Mutating an antibody against a Paenibacillus PqqD family chaperone

The target was a lasso peptide biosynthesis PqqD family chaperone from Paenibacillus, possibly one domain of it.

Target sequence: MIAALTLDSCVRQGEEHLASDIEGEKVLLHTGTYAYYNLGDIGGDIWSRLEGAATVRQVVDALMIDYAVERPECERRVLDFLEQLREQGLIRVEA

Starting antibody Fv, numbered sequentially along each chain: VH: EVQLQQSGAELVRPGALVKLSCKASGFTYDSNIMHWVKQRPEQGLELIGWIEPDMGLTIYDPKFQDKASITADTSSNTAYLQLSSLTSEDTAVYYCARNYDKIIGYWGQGTTLTVSS VL: DIKMTQSPSSMSASLGESVTITCKASRDVGDRLSWYQQKPWKSPKTLIYYASNLFDGVPSRFSGSGSGQDYSLTISSLESDDTATYYCLQDLQFPYTFGSGTKLELK

Predicted starting complex, target first:
């Protein structure tokens, strides 16, 4: 059973990907499943911040500086996005 | 009273491009991931990919990576499936399908695409 | 890709009978399995999710069971309205994959 991510969860990019920037958007290939992902503008920004480990809270804090969004909404969107990346095997949770 | 309303049937020539739409209404608190599914009688149901429209995350089955482009307009609650370089293999019914919780729970009525030489 | 092997491919049954349709995954899908009903010329309708949970509005004569790689849909007390094709779907690992379908006809 895998616990849901929280703001205190620490995450980072997994190793099973190839990344490229195409016209300013981050595109990923999962090397194990061969699925193709376009992360979108904000998703690409989040992804880049996970080259090193970061807590979800740290990611939210950083996005609040750059984007005009209410904090509860930002938290929801970041958590949902990171849950999807975890389900796809693109990020991992650190202890 | 949740509804997914898809655009009307299309008859197109090989090599053309088509953009299908799926408008969602009546959703309040569920996941907003929208899937696109292709159905041909002999090939069954195949997932093309999905989009999470708030962040713009899209995922494609490799078989459709060069064929399909999935987009969304959050202001109109509409998702789109664009299919390019059409061939007879693209003749099918296309469904949009939206999550309930974390599973595919709701389906549109389908759009029939016919690619005729 | 996770292969979903559905059986039987078709069947006939009488009103009031009970039938069971099976779905075998090529690997453990951890109860990430759903069942759909598709009547002729209609879109699919969700019946069961997470292997055994009944979707809202679905009659209780539909039930799902199984775990790991082996799952079943049981329809008790068949009604004429149950004539349809039934599909399983795994959504554990992308690409999500459907079974090939079971066509049920009532006599």
């Amino acid at each position: 059973m895998i616990a849901a991510l929280t703001l205190d969860s620490c995450v980072r990019q997994g190793e099973e990907h190839l990344a490229s920037d195409i016209e300013g958007e981050k595109v990923l290939l999962h090397t194990g499943t061969y699925a193709y992902y376009n992360l979108g503008d904000i998703g690409g920004d989040i992804w880049s911040r996970l080259e090193g480990a970061a807590t979800v809270r740290q990611v939210v804090d950083a996005l609040m500086i750059d984007y005009a969004v209410e904090r509860p909404e930002c938290e929801r969107r970041v958590l949902d996005f990171l849950e999807q990346l975890r389900e796809q095997g693109l990020i991992r949770v650190e202890a | 009273e949740v509804q997914l309303q898809q655009s009307g049937a299309e008859l197109v020539r090989p090599g053309a491009l088509v953009k299908l739409s799926c408008k969602a209404s009546g959703f309040t608190y569920d996941s907003n991931i929208m899937h696109w599914v292709k159905q041909r009688p002999e090939q069954g149901l195949e997932l093309i990919g999905w989009i999470e429209p708030d962040m713009g995350l899209t995922i494609y089955d490799p078989k459709f990576q060069d064929k399909a482009s999935i987009t969304a307009d959050t202001s109109s609650n509409t998702a789109y499936l664009q299919l390019s370089s059409l061939t007879s293999e693209d003749t099918a019914v296309y469904y949009c399908a939206r999550n309930y919780d974390k599973i595919i729970g709701y389906w549109g009525q389908g759009t029939t695409l016919t690619v005729s030489s | 890709d996770i292969k979903m092997t559905q059986s039987p491919s078709s069947m006939s049954a009488s009103l009031g009978e009970s039938v069971t349709i099976t779905c075998k995954a090529s690997r453990d899908v951890g109860d990430r399995l759903s069942w759909y009903q598709q009547k002729p010329w209609k879109s699919p309708k969700t019946l069961i999710y997470y292997a055994s949970n009944l979707f809202d509005g679905v009659p209780s004569r539909f039930s799902g069971s199984g775990s790991g790689q082996d799952y079943s849909l049981t329809i008790s007390s068949l009604e004429s309205d149950d004539t349809a094709t039934y599909y399983c779907l795994q959504d554990l690992q992308f690409p999500y994959t459907f079974g090939s379908g079971t066509k049920l006809e009532l006599k």

Every structure and binding effect described here was predicted by computation, and none was measured.

Design 1. Mutating heavy-chain Asp54 to Val in CDR-H2 gave a predicted loss against the starting antibody, which served as the template. The aspartate had rested against target Arg77, whereas the valine variant could not be docked reliably. Removing a negative charge beside an arginine may have been the cost.

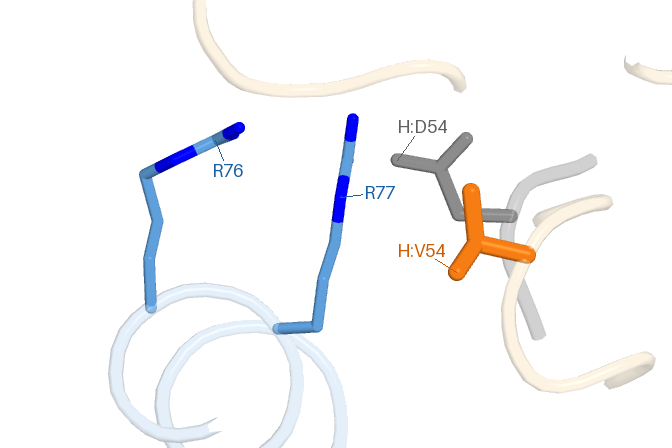
Heavy-chain Asp54 to Val near target Arg76 and Arg77, with the old side chain in gray, the new one in orange and target residues in blue. These views use one predicted model apiece and draw its polar contacts as dashes; the text counts only contacts that most of the models share.

Design 2. Heavy-chain Asp54 to Gln also brought a predicted loss, so the template stayed. No dependable binding mode emerged to replace the aspartate's contact with target Arg77. Glutamine is polar but uncharged, which suggested that polarity alone was not enough here.

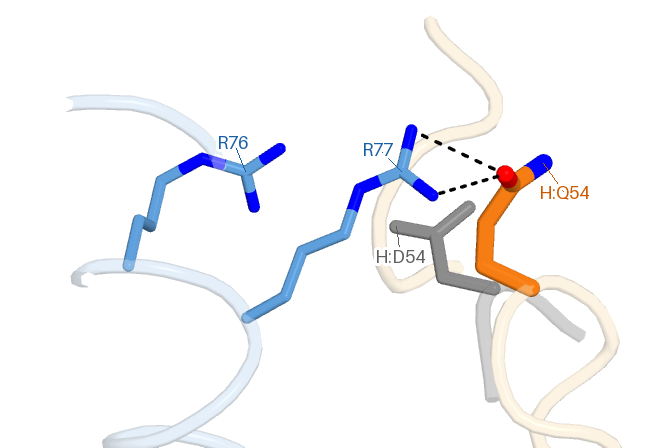
Heavy-chain Asp54 to Gln near target Arg76 and Arg77.

Design 3. Changing heavy-chain Ile59 to Trp, further along CDR-H2, produced a large predicted loss. Isoleucine had lain against Ala35 and Tyr37 on a strand of the target. With tryptophan the antibody's placement became uncertain, perhaps because the broad indole ring needed more room than that surface offered.

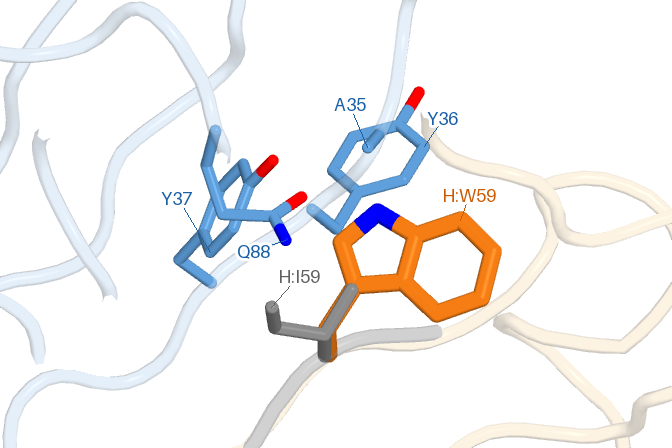
Heavy-chain Ile59 to Trp, overlaid on the template's pose, with target Ala35, Tyr36, Tyr37 and Gln88.

Design 4. Heavy-chain Thr58 to Gln in CDR-H2 gave a predicted gain and became the template. The hydrogen bond between this residue's backbone and that of target Asn38 survived, and the longer side chain now also packed against Asn38. That added contact plausibly helped, although heavy-chain Leu57 lost touch with target Tyr37 and heavy-chain Lys102 lost its salt bridge to target Glu87.

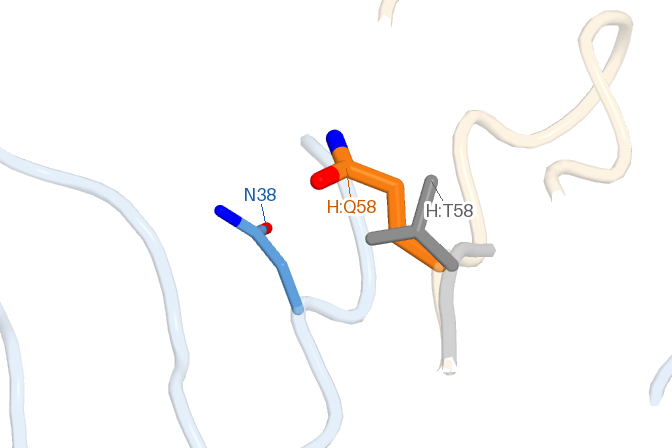
Heavy-chain Thr58 to Gln beside target Asn38.

Design 5. Replacing heavy-chain Glu52 with Asn in CDR-H2 yielded a predicted gain, and the mutation joined Gln58 in the template. Glutamate had made no lasting contact. Asparagine hydrogen-bonded to target Asp80 and Gln84 and packed against the latter. A short, neutral amide can donate hydrogen bonds, so it probably suited this acidic neighborhood better than another carboxylate. Elsewhere, heavy-chain Leu57 reached target Leu85 and the Lys102 salt bridge returned, while heavy-chain Trp50 and Asp54 stopped packing on target Gln84 and Arg77, respectively.

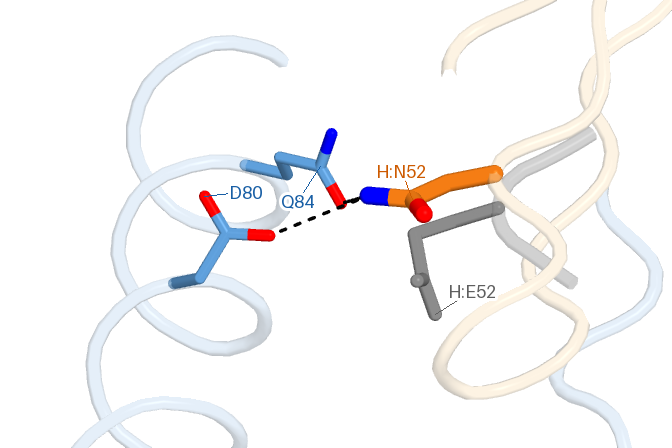
Heavy-chain Glu52 to Asn with target Asp80 and Gln84.

Design 6. Heavy-chain Tyr29 to Phe in CDR-H1 left predicted binding about the same and was not kept. Neither ring engaged the target consistently, so the missing hydroxyl apparently mattered little. Heavy-chain Asp54 gained packing and a salt bridge with target Arg77, but no overall benefit followed.

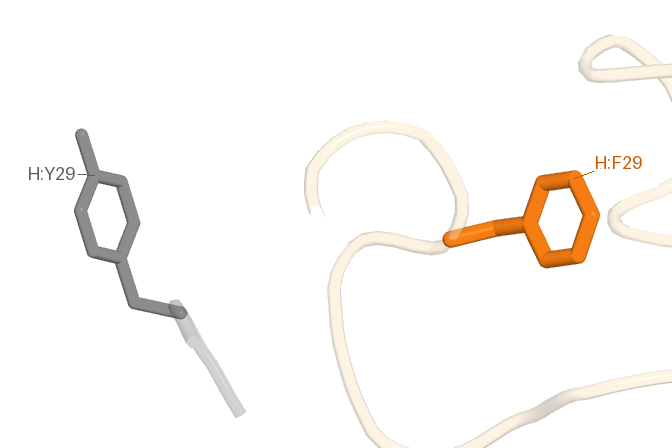
Heavy-chain Tyr29 to Phe in superimposed models, with no target residue near enough to draw.

Design 7. With heavy-chain Gly56 mutated to Asp in CDR-H2, the result was a predicted loss. Glycine had only grazed target Asn38, Leu39 and Gly40. Aspartate brought a negative charge close to target Glu25, and heavy-chain Leu57 lost contact with target Leu85. Repulsion may have contributed, as may the loss of glycine's small size and backbone freedom.

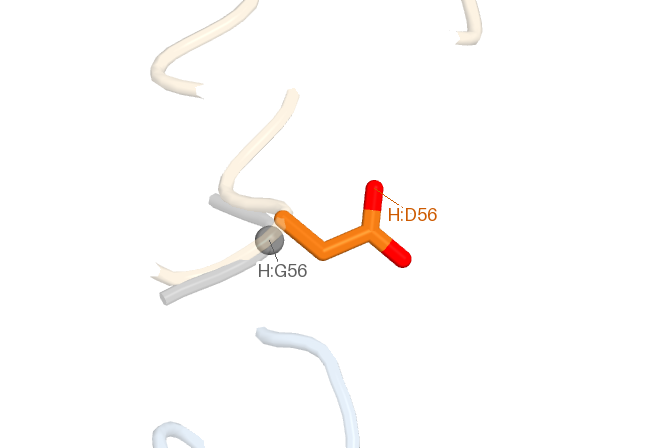
Heavy-chain Gly56 to Asp, with no target residue near enough to draw.

Design 8. Heavy-chain Lys102 to Asp in CDR-H3 made no appreciable difference to predicted binding, and the template was retained. The lysine's salt bridge to target Glu87 disappeared, and aspartate found no stable partner. Meanwhile, heavy-chain Asp54 formed a salt bridge with target Arg77 but also approached the like-charged Glu73. The Lys102 bridge therefore seemed dispensable, though these other changes could have masked its value.

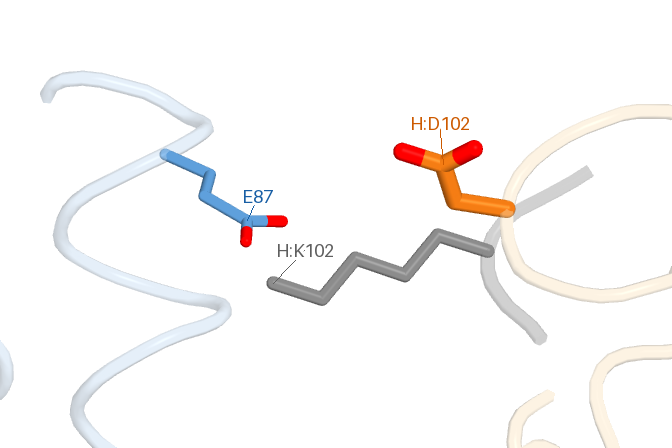
Heavy-chain Lys102 to Asp with target Glu87.

Design 9. Mutating heavy-chain Gly56 to Lys led to a large predicted loss. The glycine's light contact with target Asn38 through Gly40 gave way to a complex that could not be modelled with confidence. Since both charges had now fared poorly, repulsion could not be the whole explanation. More likely, this part of the loop needed the compactness or flexibility of glycine.

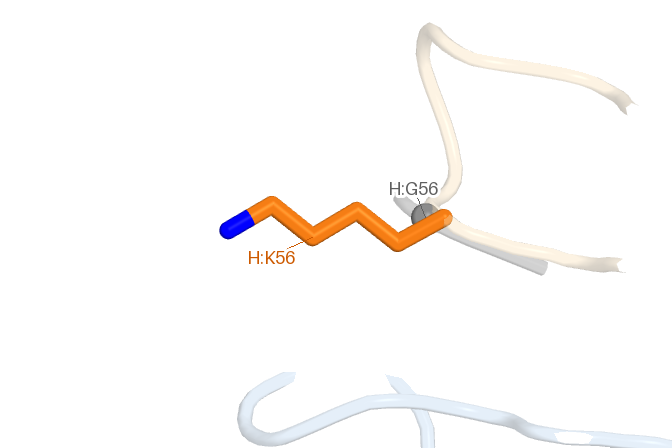
Heavy-chain Gly56 to Lys, with no target residue near enough to draw.

Design 10. For heavy-chain Asn52 to His, the outcome was a large predicted loss. The hydrogen bonds to target Asp80 and Gln84 vanished, and the antibody adopted a different pose in which histidine merely brushed target Ile22. Histidine can form hydrogen bonds, but its ring may have been unable to reproduce the amide's geometry.

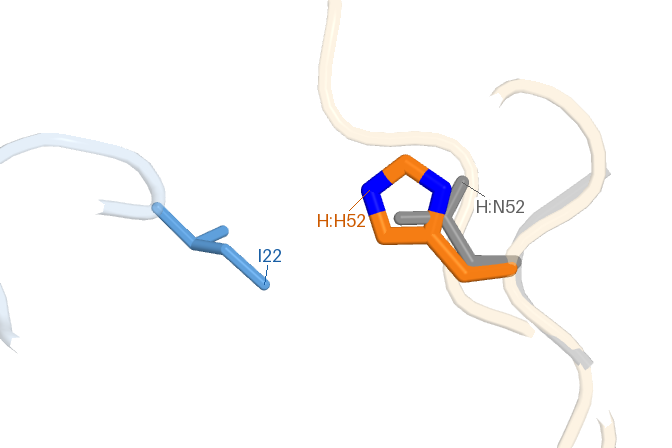
Heavy-chain Asn52 to His in superimposed models, with target Ile22.

Design 11. Heavy-chain Leu57 to Ile in CDR-H2 caused a large predicted loss. Leucine had nestled among target Leu39, Phe81, Gln84 and Leu85, while the isoleucine variant had no trustworthy pose. The two residues are equal in size and similarly hydrophobic, so shape was the likely problem: isoleucine branches closer to the backbone.

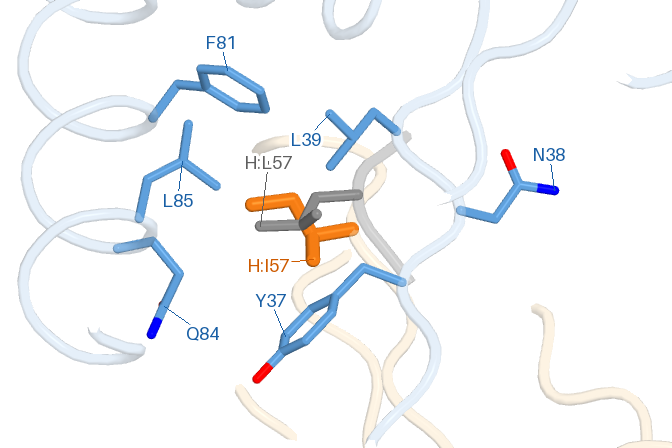
Heavy-chain Leu57 to Ile with target Tyr37, Asn38, Leu39, Phe81, Gln84 and Leu85.

Design 12. Exchanging heavy-chain Asn52 for Leu resulted in a large predicted loss. The pose shifted, leaving leucine against target Ile22 instead of Asp80 and Gln84, and heavy-chain Lys102 parted from target Glu87. Leucine resembles asparagine in outline but has no side-chain hydrogen-bonding groups, suggesting that shape alone did not suffice.

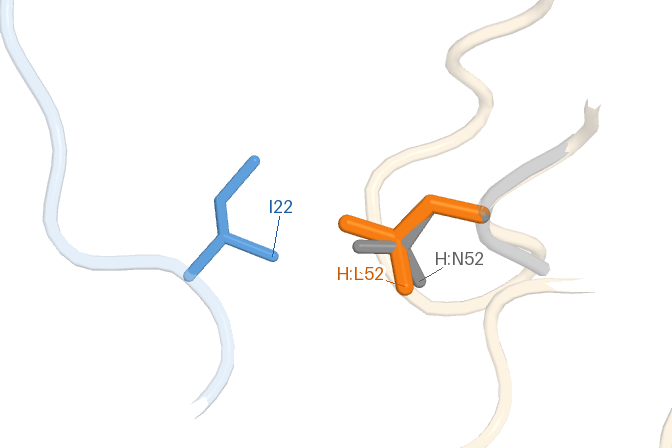
Heavy-chain Asn52 to Leu in superimposed models, with target Ile22.

Design 13. Heavy-chain Asp54 to Gln, this time on the template carrying Asn52 and Gln58, gave a predicted loss. Aspartate had made a backbone hydrogen bond with target Arg77. Glutamine both hydrogen-bonded to that arginine and packed against it, while heavy-chain Ser31 gained a hydrogen bond to target Asp80 and heavy-chain Trp50 regained target Gln84. These contacts did not explain the loss, though the missing negative charge might.

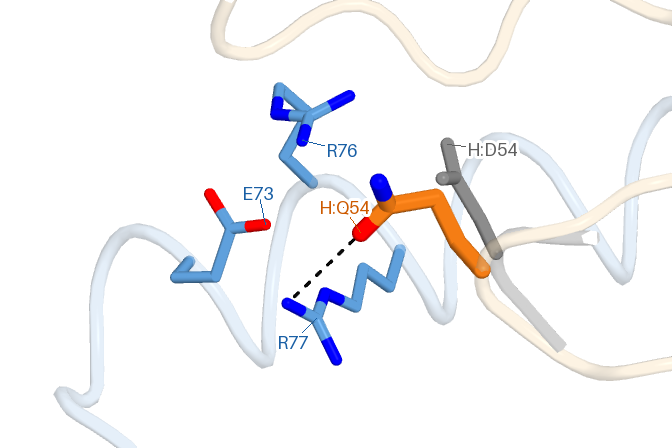
Heavy-chain Asp54 to Gln with target Glu73, Arg76 and Arg77.

Design 14. Predicted binding hardly moved when heavy-chain Ile33 was shortened to Val in CDR-H1, and the mutation was not carried forward. Both residues only skimmed target Gln84, which heavy-chain Trp50 also contacted in the variant. This marginal position appeared to tolerate a slightly smaller side chain.

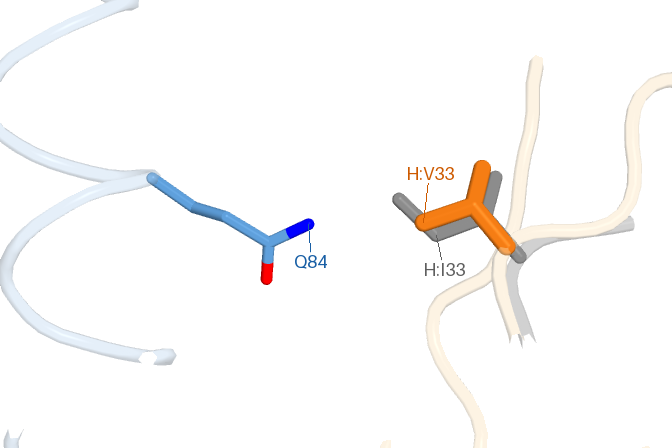
Heavy-chain Ile33 to Val near target Gln84.

Design 15. Changing heavy-chain Asn52 to Ser brought a large predicted loss. No convincing complex was found, whereas asparagine had bonded to target Asp80 and Gln84. Serine is polar but was probably too short to do the same. Together with the glutamate, histidine and leucine results, this pointed to a need for both the amide's reach and its chemistry.

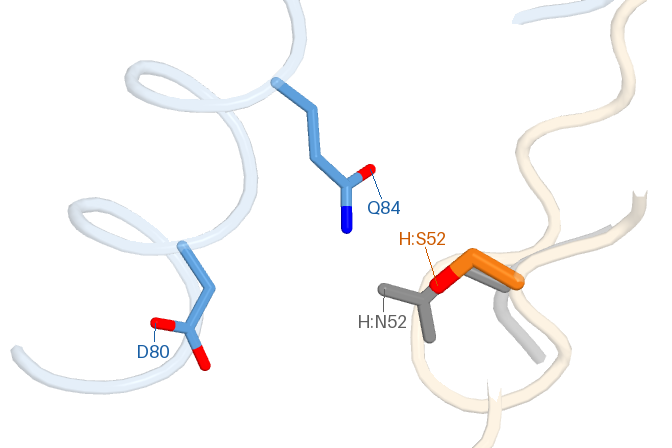
Heavy-chain Asn52 to Ser with target Asp80 and Gln84.

Design 16. Heavy-chain Leu57 to Phe delivered a predicted gain and became the template. Phenylalanine kept the contacts with target Leu39, Phe81 and Leu85, gave up Gln84 and reached Tyr37. Its flat ring probably filled this hydrophobic, aromatic patch more fully while avoiding isoleucine's branch near the backbone. In addition, heavy-chain Trp50 packed on target Gln84, and heavy-chain Asp54 gained packing and a salt bridge with target Arg77.

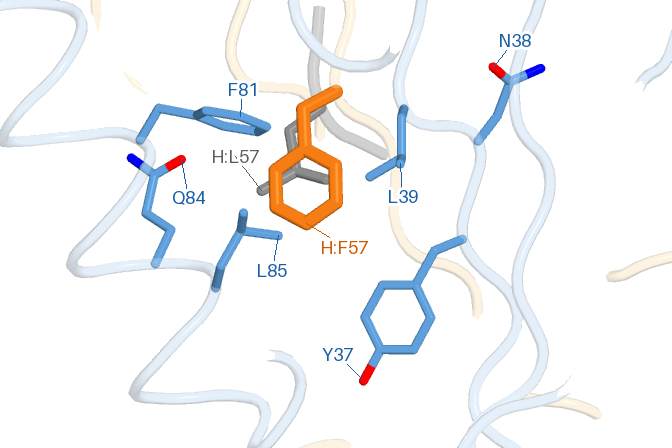
Heavy-chain Leu57 to Phe with target Tyr37, Asn38, Leu39, Phe81, Gln84 and Leu85.

Design 17. On the Phe57 template, heavy-chain Asp54 to Val produced a predicted loss and was not kept. Valine still packed against target Arg77 but could not form the salt bridge, and heavy-chain Trp50 lost its contact with target Gln84. Like every other replacement at this position, it suggested that the negative charge was worth keeping.

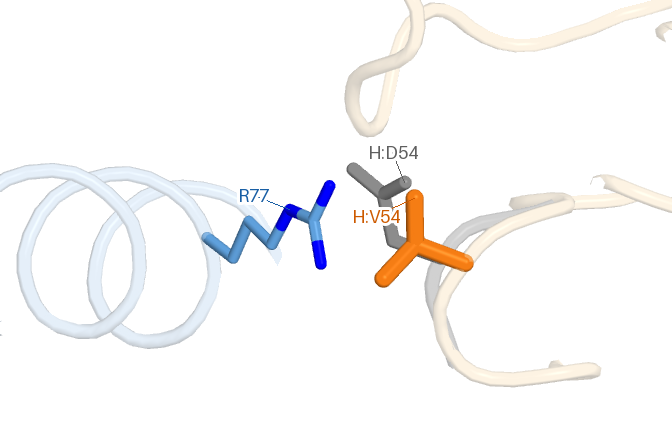
Heavy-chain Asp54 to Val beside target Arg77.

The best antibody was design 16, which combined three heavy-chain mutations: Glu52 to Asn, Thr58 to Gln and Leu57 to Phe. It showed a large predicted gain over the start, and its interface was modelled with moderate confidence.

Final sequence: VH: EVQLQQSGAELVRPGALVKLSCKASGFTYDSNIMHWVKQRPEQGLELIGWINPDMGFQIYDPKFQDKASITADTSSNTAYLQLSSLTSEDTAVYYCARNYDKIIGYWGQGTTLTVSS VL: DIKMTQSPSSMSASLGESVTITCKASRDVGDRLSWYQQKPWKSPKTLIYYASNLFDGVPSRFSGSGSGQDYSLTISSLESDDTATYYCLQDLQFPYTFGSGTKLELK

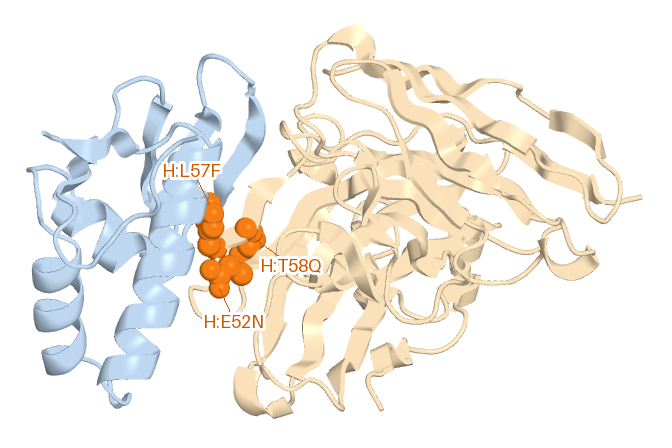
The final complex, with the target in pale blue, the antibody in pale orange and the mutated side chains as orange spheres.

Against this target, the predictions favored an interface carried mainly by CDR-H2 and the framework just after it. At its center, heavy-chain Phe57 supplied an aromatic ring for target Tyr37, Leu39, Phe81 and Leu85. Heavy-chain Met55, which was never varied, packed against target Ile42, Ile46, Arg77, Val78 and Phe81. Along the target's strand, heavy-chain Gln58 and Tyr60 made backbone hydrogen bonds and packing contacts with Asn38 and Tyr36, respectively. Heavy-chain Ile59, Pro62 and Gln65 and light-chain Phe94 added packing there.

On the polar side, the predictions favored a short neutral amide at heavy-chain position 52, hydrogen-bonded to target Gln84, and an aspartate at position 54, facing target Arg77. The heavy-chain mutations at positions 29, 33 and 102 mattered little. The predictions argued against glutamate, histidine, leucine or serine at heavy-chain position 52, uncharged replacements at 54, charged side chains in place of Gly56, isoleucine at 57 and the bulk of tryptophan at 59.